Client: The target is the bacterial CRISPR-associated endoribonuclease Cas2: MGERRWYLVSYDVRDPKRWRKVYERVKGNAERVQFSVFRMYCTKTDLEQLRFDLAKLMTSEDDLLVIHLCPGCARRVVDTSTKTSWDEERKRIEIL

The starting antibody Fv is: VH: QVQLQESGPGLVKPSETLSLTCTVSGFLYEDDVLHWVRQAPGKGLEWLGVINLLEDTQYNTPFTSRLTISVDTSKNQFSLKLSSVTAADTAVYYCARDTILYEYHWGQGTLVTVSS VL: EIVLTQSPDFQSVTPKEKVTITCRASQSVGTNLHWYQQKPDQSPKLLIKHASELLSGIPSRFSGSGSGTDFTLTINSLEAEDAATYYCQQIDDHEDTFGQGTKLEIK

Folding the sequences together gives this model.
Amino acid sequence: MGERRWYLVSYDVRDPKRWRKVYERVKGNAERVQFSVFRMYCTKTDLEQLRFDLAKLMTSEDDLLVIHLCPGCARRVVDTSTKTSWDEERKRIEIL
Amino acid sequence: QVQLQESGPGLVKPSETLSLTCTVSGFLYEDDVLHWVRQAPGKGLEWLGVINLLEDTQYNTPFTSRLTISVDTSKNQFSLKLSSVTAADTAVYYCARDTILYEYHWGQGTLVTVSS
Amino acid sequence: EIVLTQSPDFQSVTPKEKVTITCRASQSVGTNLHWYQQKPDQSPKLLIKHASELLSGIPSRFSGSGSGTDFTLTINSLEAEDAATYYCQQIDDHEDTFGQGTKLEIK
């Protein structure tokens, strides 16, 4: 799958400093939906890179949830917190 | 500017619970964490613990049985409770906001004396 | 737990002299080490973050170096106002740790 899709990325991290490291890594690649929940419009390769990076930061007491959304499913998401639709392609925010 | 104000009783009797509040003026960002640090008279700095806005905590190991740190985001208030205090717990207590820049922004500190 | 050991514990110094304070960590902290200055009855003040990054507003006579386990704070030409206690702090582990402090007094 080389095409871009919406992914929902959600994490539950139990350590305050580790949570912050996970937050910073995800925020650099995705758009916040709500606390510890992000959306990412990317290729599967980009998502797998993020998953790999997060696996290095997280421990066995932490949880990661990733949902692949087809375009029709993404258009049906009810989201009261973001200012843009789930149909629109978004540029990734890069933090150097 | 974000400022921190510690408050609580200046005197606590041995075996009782020390309770402090840290009020943050200004905006709390989602990724802010708050630390508690103390300093006994004439001694060095001792880190006590940290909390994030999801109420996840980490405590300095010797304190895990006596220390509770909490947050009330509706009031921008953080709290510290230390149970079963002794004279060894006499110290200046600081709260410190730790931002995305990895810098502690310290309150002015409050002295708590444990004495009969 | 990461233990930080500072050296010396105390030093009496003549103005204009160079001062070197060391901090040794019990295990590597990379560059995740900060230096603080604390004057009597004041909160600690951050001088240097991440071993060598001097904060805005801090005089250029202060500098930091090191990585891994060995770190140094240097004051190239001591001023009278630099009389204080200095602490290193590591932020690599989930528990932050401070060194025991180095007190500088003016001779």

Consultant: All structures and binding outcomes here are computer predictions, not measurements.

Client: Numbering sequentially along each chain, with H: for heavy, L: for light and no prefix for the target, what does H:Ile100Met in CDR-H3 do?

Consultant: The predicted effect is negative. Neither version has a reliable placement on Cas2, so contacts cannot explain why. The start remains the reference, the best design so far.

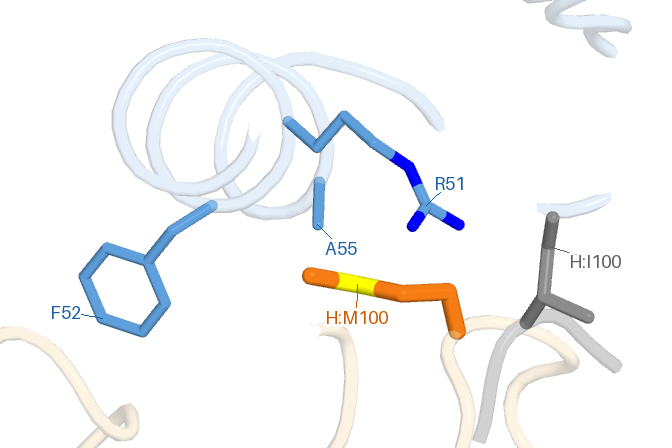
H:Ile100Met near target Arg51, Phe52 and Ala55, with the old binder laid onto the new pose, the old side chain gray, the new one orange and target residues blue. The close-ups each come from a single predicted structure, whose polar contacts are dashed; the text goes by what most predictions agree on, which may be fewer bonds.

Client: What about H:Asp56Leu in CDR-H2?

Consultant: It is predicted to be strongly beneficial and becomes the reference. The antibody now has a defined position, with H:Leu56 against target Arg14, Pro16 and Trp19. Leucine probably suits the proline and tryptophan rings better than a carboxylate, which is costly to remove from water.

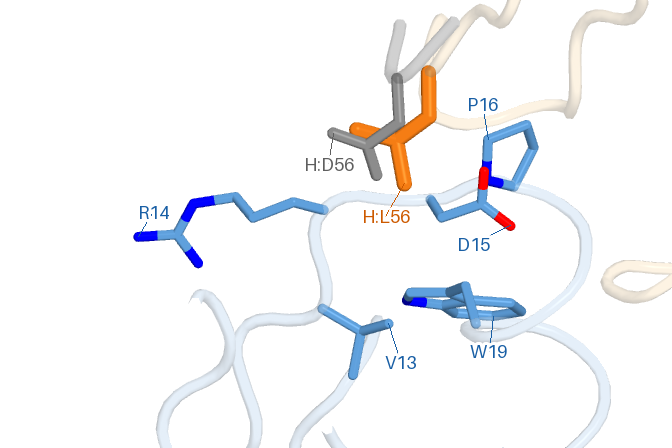
H:Asp56Leu beside target Arg14, Pro16 and Trp19.

Client: And H:Tyr102Phe in CDR-H3?

Consultant: The predicted effect is strongly negative. H:Tyr102 rests against target Arg20 and hydrogen-bonds to Glu24, whereas the variant cannot be placed reliably. Phenylalanine lacks only the hydroxyl, which suggests that this bond matters.

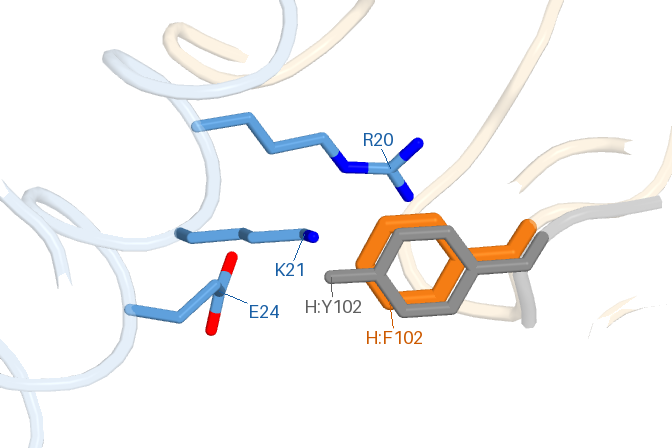
H:Tyr102Phe with target Arg20, Lys21 and Glu24.

Client: How does H:Glu30Gln in CDR-H1 fare?

Consultant: It is predicted to be highly deleterious. H:Glu30 lies against target Trp19, Tyr23, Arg32 and Phe35 and forms a salt bridge with that arginine. With glutamine, the binding mode becomes uncertain. The two side chains are similar in shape, so the lost charge is the likely cause.

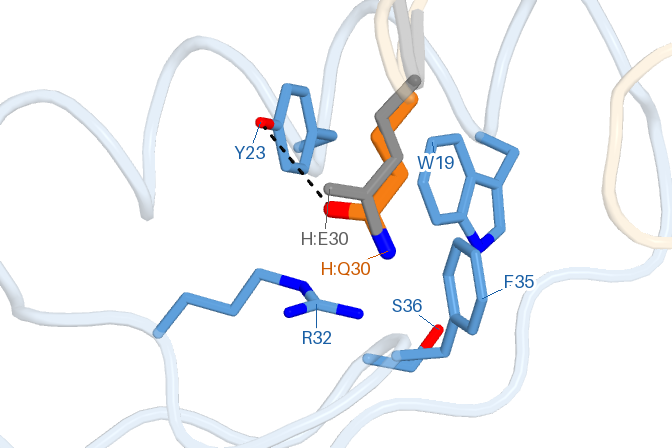
H:Glu30Gln among target Trp19, Tyr23, Arg32 and Phe35.

Client: What happens with H:Asn52Leu in CDR-H2?

Consultant: A large negative effect is predicted. H:Asn52 sits against target Pro16, and the variant has no dependable arrangement on Cas2. Leucine might seem a natural partner for proline, so that contact does not explain the result.

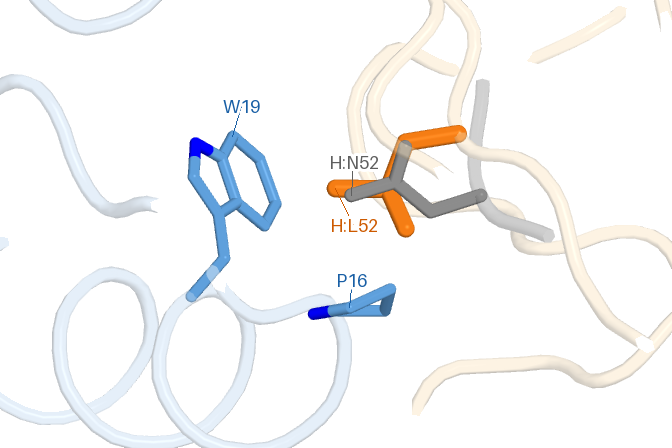
H:Asn52Leu near target Pro16 and Trp19.

Client: And H:Ile100Leu?

Consultant: This mutation is predicted to be strongly deleterious. H:Ile100 contacts target Glu24, but with leucine the antibody's position is unresolved. These side chains differ only in branching, and the contact offers no clear reason for so large an effect.

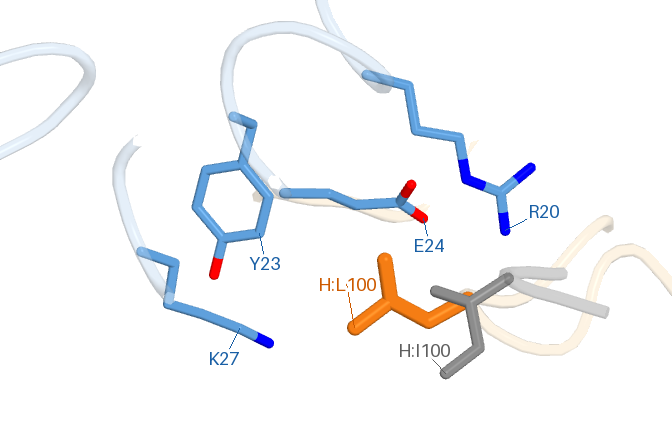
H:Ile100Leu with target Arg20, Tyr23, Glu24 and Lys27.

Client: What does H:Val33Leu do in CDR-H1?

Consultant: The predicted effect is positive, making this the new reference. Valine only grazes target Pro16 and Arg20, while leucine packs against both and against Lys17, so the extra carbon seems to fill available space. Elsewhere, H:Tyr102 gains packing against Glu24, L:Asp92 gains a backbone hydrogen bond to Lys21, and H:Asp31 no longer sits close to the like-charged Glu24.

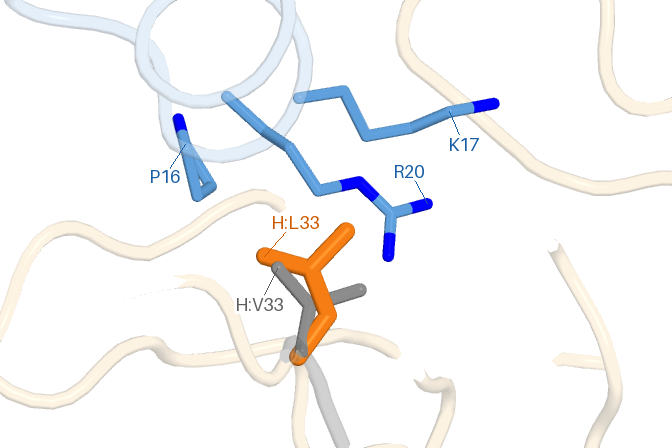
H:Val33Leu beside target Pro16, Lys17 and Arg20.

Client: How about H:Tyr102Leu?

Consultant: It is predicted to be deleterious. Leucine merely brushes target Arg20 and loses tyrosine's packing and hydrogen bond with Glu24, again pointing to a role for the hydroxyl-bearing ring. H:Asp31 also comes back near Glu24, and the L:Asp92 bond to Lys21 disappears.

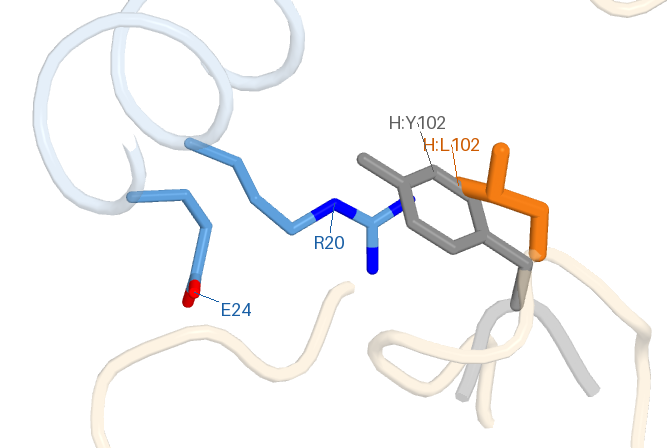
H:Tyr102Leu with target Arg20 and Glu24.

Client: What about L:Asp92Tyr in CDR-L3?

Consultant: It is predicted to be neutral, so the reference stays. A backbone hydrogen bond to target Lys21 gives way to a glancing contact with Lys17, suggesting that the bond contributes little.

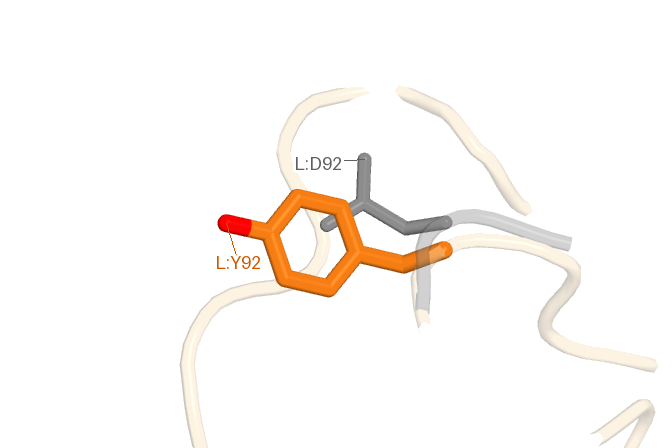
L:Asp92Tyr, with no target residue close enough to be drawn.

Client: Suppose H:Asp31Glu, H:Thr99Glu, H:Ile100Thr and L:Asp93Tyr come together?

Consultant: Their combined predicted effect is negative. H:Glu31 keeps the contacts with target Arg20 and Tyr23 and adds a backbone hydrogen bond to Arg20. H:Glu99 and L:Tyr93 preserve backbone bonds to Arg20 and Lys17, respectively. However, H:Thr100 only skims Arg20 and Glu24, H:Tyr102 stops packing against Glu24, and L:Asp92 loses its bond to Lys21. Looser packing around Glu24 may be responsible, but no single mutation can be blamed.

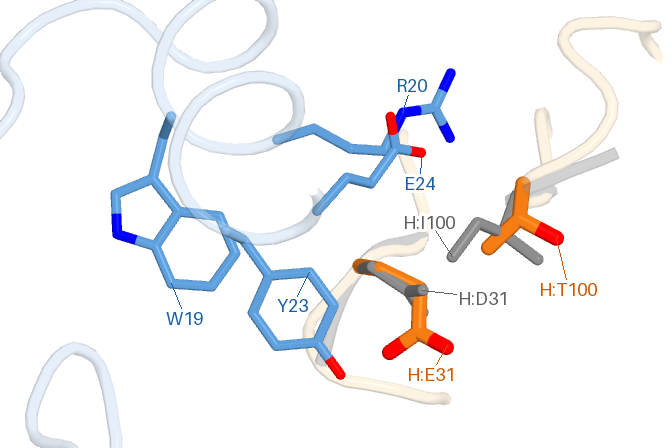
H:Asp31Glu and H:Ile100Thr with target Trp19, Arg20, Tyr23 and Glu24.

Client: And H:Asp31Leu, H:Asp98Glu, H:Tyr104Thr and L:His94Glu together?

Consultant: That variant is predicted to be deleterious. H:Leu31 adds contact with target Trp19 and a backbone bond to Arg20, while H:Glu98 keeps the salt bridge to Arg20 but loses its backbone bond. Neither residue at H:104 makes lasting contact. L:Glu94 replaces faint contacts with packing against Asp15 and a salt bridge to Arg18, though near the negative charges of Asp15 and Glu61.

Elsewhere, H:Ile100 gains contact with Arg20, but H:Glu30 loses Tyr23 and H:Tyr102 loses both its packing and its bond with Glu24. These losses may outweigh the gains, though the four mutations cannot be separated.

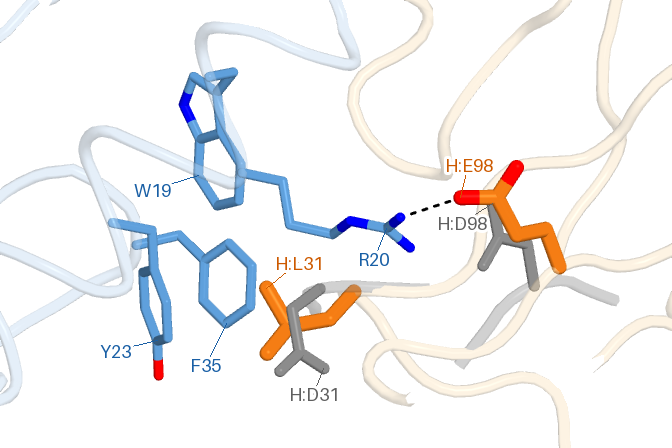
H:Asp31Leu and H:Asp98Glu with target Trp19, Arg20, Tyr23 and Phe35.

Client: What does H:Tyr102Pro do?

Consultant: Its predicted effect is negative. Proline keeps none of tyrosine's contacts with target Arg20 and Glu24, presumably because it lacks both the reach and a hydrogen-bond donor. As with leucine here, H:Asp31 approaches Glu24 and the L:Asp92 bond is lost.

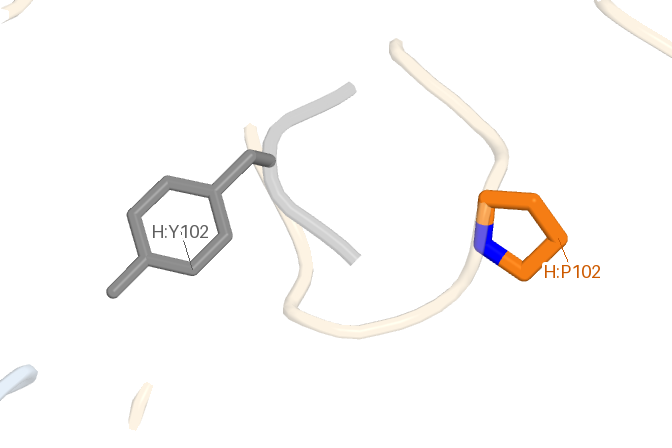
H:Tyr102Pro, with the old binder laid onto the new pose and no target residue close enough to be drawn.

Client: And H:Leu33Tyr?

Consultant: It is predicted to be strongly deleterious. Leucine fits against target Pro16, Lys17 and Arg20, whereas tyrosine leaves no trustworthy placement. Taken with valine, this suggests a space that leucine fills and a bulky aromatic ring overfills.

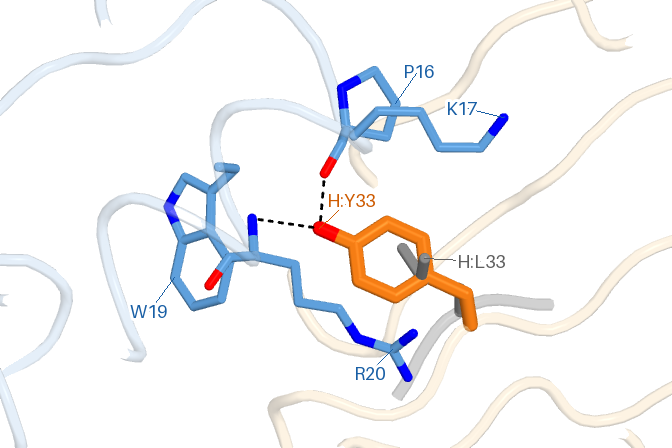
H:Leu33Tyr near target Pro16, Lys17, Trp19 and Arg20.

Client: What about combining H:Leu56Val, H:Ile100Ala, L:Leu55Ile and L:His94Glu?

Consultant: The predicted effect is positive, and all four enter the reference. H:Val56 keeps target Arg14 and Pro16 and trades Trp19 for Asp15. H:Ala100 only brushes Arg20 and Glu24, and L:55 in CDR-L2 has no steady contact either way. L:Glu94 again packs against Asp15 and bridges to Arg18, despite the nearby acids.

In addition, H:Val50 gains Pro16 and H:Leu53 gains Phe35, while H:Asn52 loses Pro16 and L:Asp92 loses its bond to Lys21. The salt bridge and rearranged packing may help, but credit belongs to the set, especially as L:His94Glu also occurs in a variant predicted to be deleterious.

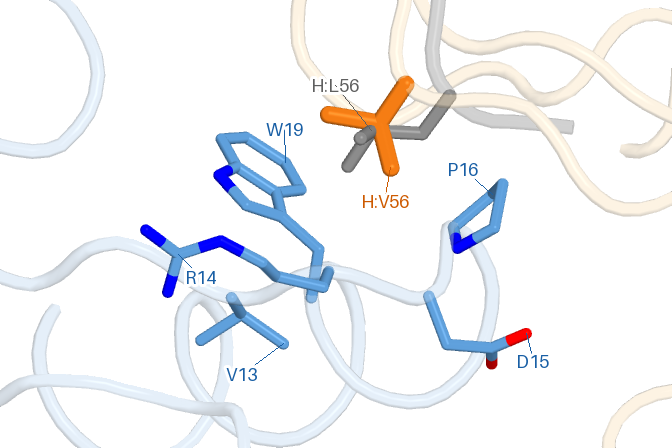
H:Leu56Val beside target Arg14, Asp15, Pro16 and Trp19.

Client: How does L:Glu94Tyr fare?

Consultant: A strongly negative effect is predicted. Tyrosine makes only marginal contact with target Asp15 and Lys17, giving up the Asp15 packing and the Arg18 salt bridge. Those interactions apparently outweigh any repulsion between glutamate and Asp15 or Glu61.

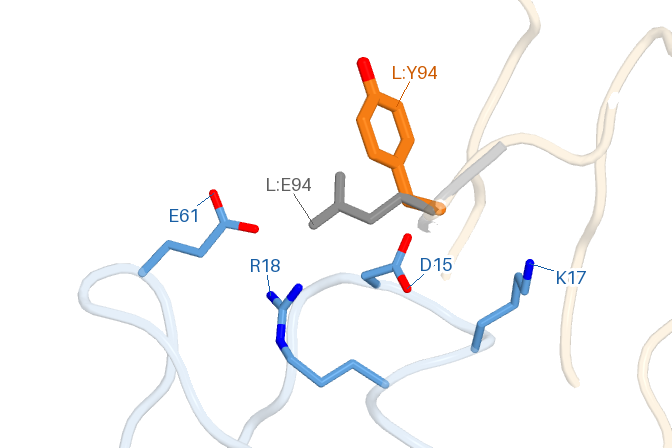
L:Glu94Tyr with target Asp15, Lys17, Arg18 and Glu61.

Client: And H:Leu54Val, H:Val56Glu, L:Glu95Asp and L:Asp96Arg together?

Consultant: They are predicted to be highly deleterious. In the reference, H:Leu54 lies against target Trp19 and Phe35, H:Val56 meets Arg14, Asp15 and Pro16, L:Glu95 grazes Lys17, and L:Asp96 forms a salt bridge with it. The variant cannot be positioned with confidence. Reduced aromatic contact, an acid beside Asp15 and a positive charge facing Lys17 are all plausible causes, but none is isolated.

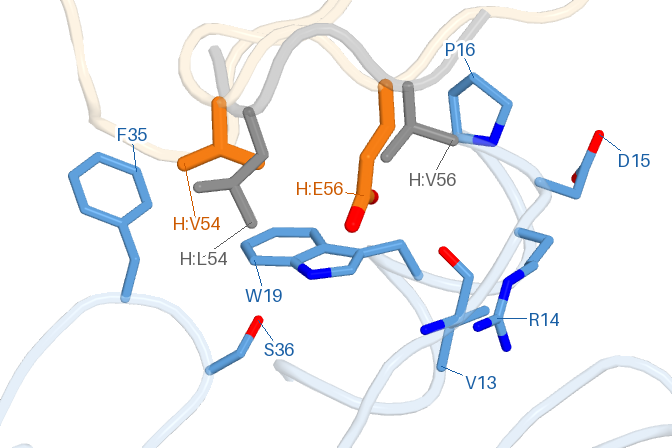
H:Val56Glu and H:Leu54Val near target Arg14, Asp15, Pro16, Trp19 and Phe35, with the variant laid onto the earlier design's pose.

Client: Which design ranks highest overall?

Consultant: The one that differs from the start by H:Val33Leu, H:Asp56Val, H:Ile100Ala, L:Leu55Ile and L:His94Glu. Their joint predicted effect is strongly positive, and the interface is modelled with confidence.

Its sequence is: VH: QVQLQESGPGLVKPSETLSLTCTVSGFLYEDDLLHWVRQAPGKGLEWLGVINLLEVTQYNTPFTSRLTISVDTSKNQFSLKLSSVTAADTAVYYCARDTALYEYHWGQGTLVTVSS VL: EIVLTQSPDFQSVTPKEKVTITCRASQSVGTNLHWYQQKPDQSPKLLIKHASELISGIPSRFSGSGSGTDFTLTINSLEAEDAATYYCQQIDDEEDTFGQGTKLEIK

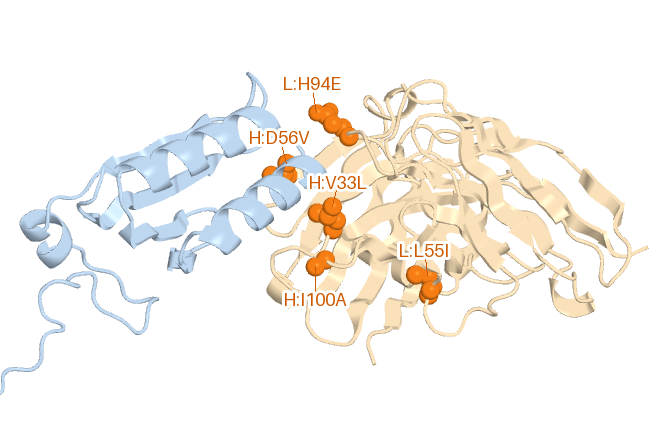
The whole final complex, with the target pale blue, the binder pale orange and side chains that differ from the start as orange spheres.

Client: So what does this target want from a binder?

Consultant: The predictions favor medium-sized nonpolar side chains around target Pro16, Trp19 and Phe35. The clearest cases are leucine at H:33 and leucine at H:56, where valine also serves in combination. The leucines at H:53 and H:54 add contact, though neither is tested alone.

Around that patch, they favor acids facing the target's basic residues: H:Glu30 with Arg32, L:Glu94 with Arg18, H:Asp98 with Arg20 and L:Asp96 with Lys17. Single mutations support the first two pairs. At H:102 they favor tyrosine, which both packs against Arg20 and hydrogen-bonds to Glu24.

They argue against removing those charges or that hydroxyl, and against an acid at H:56, tyrosine at H:33, or leucine at H:52 or H:100. Added hydrophobicity is predicted to help binding only where the side chain's size and shape suit the site.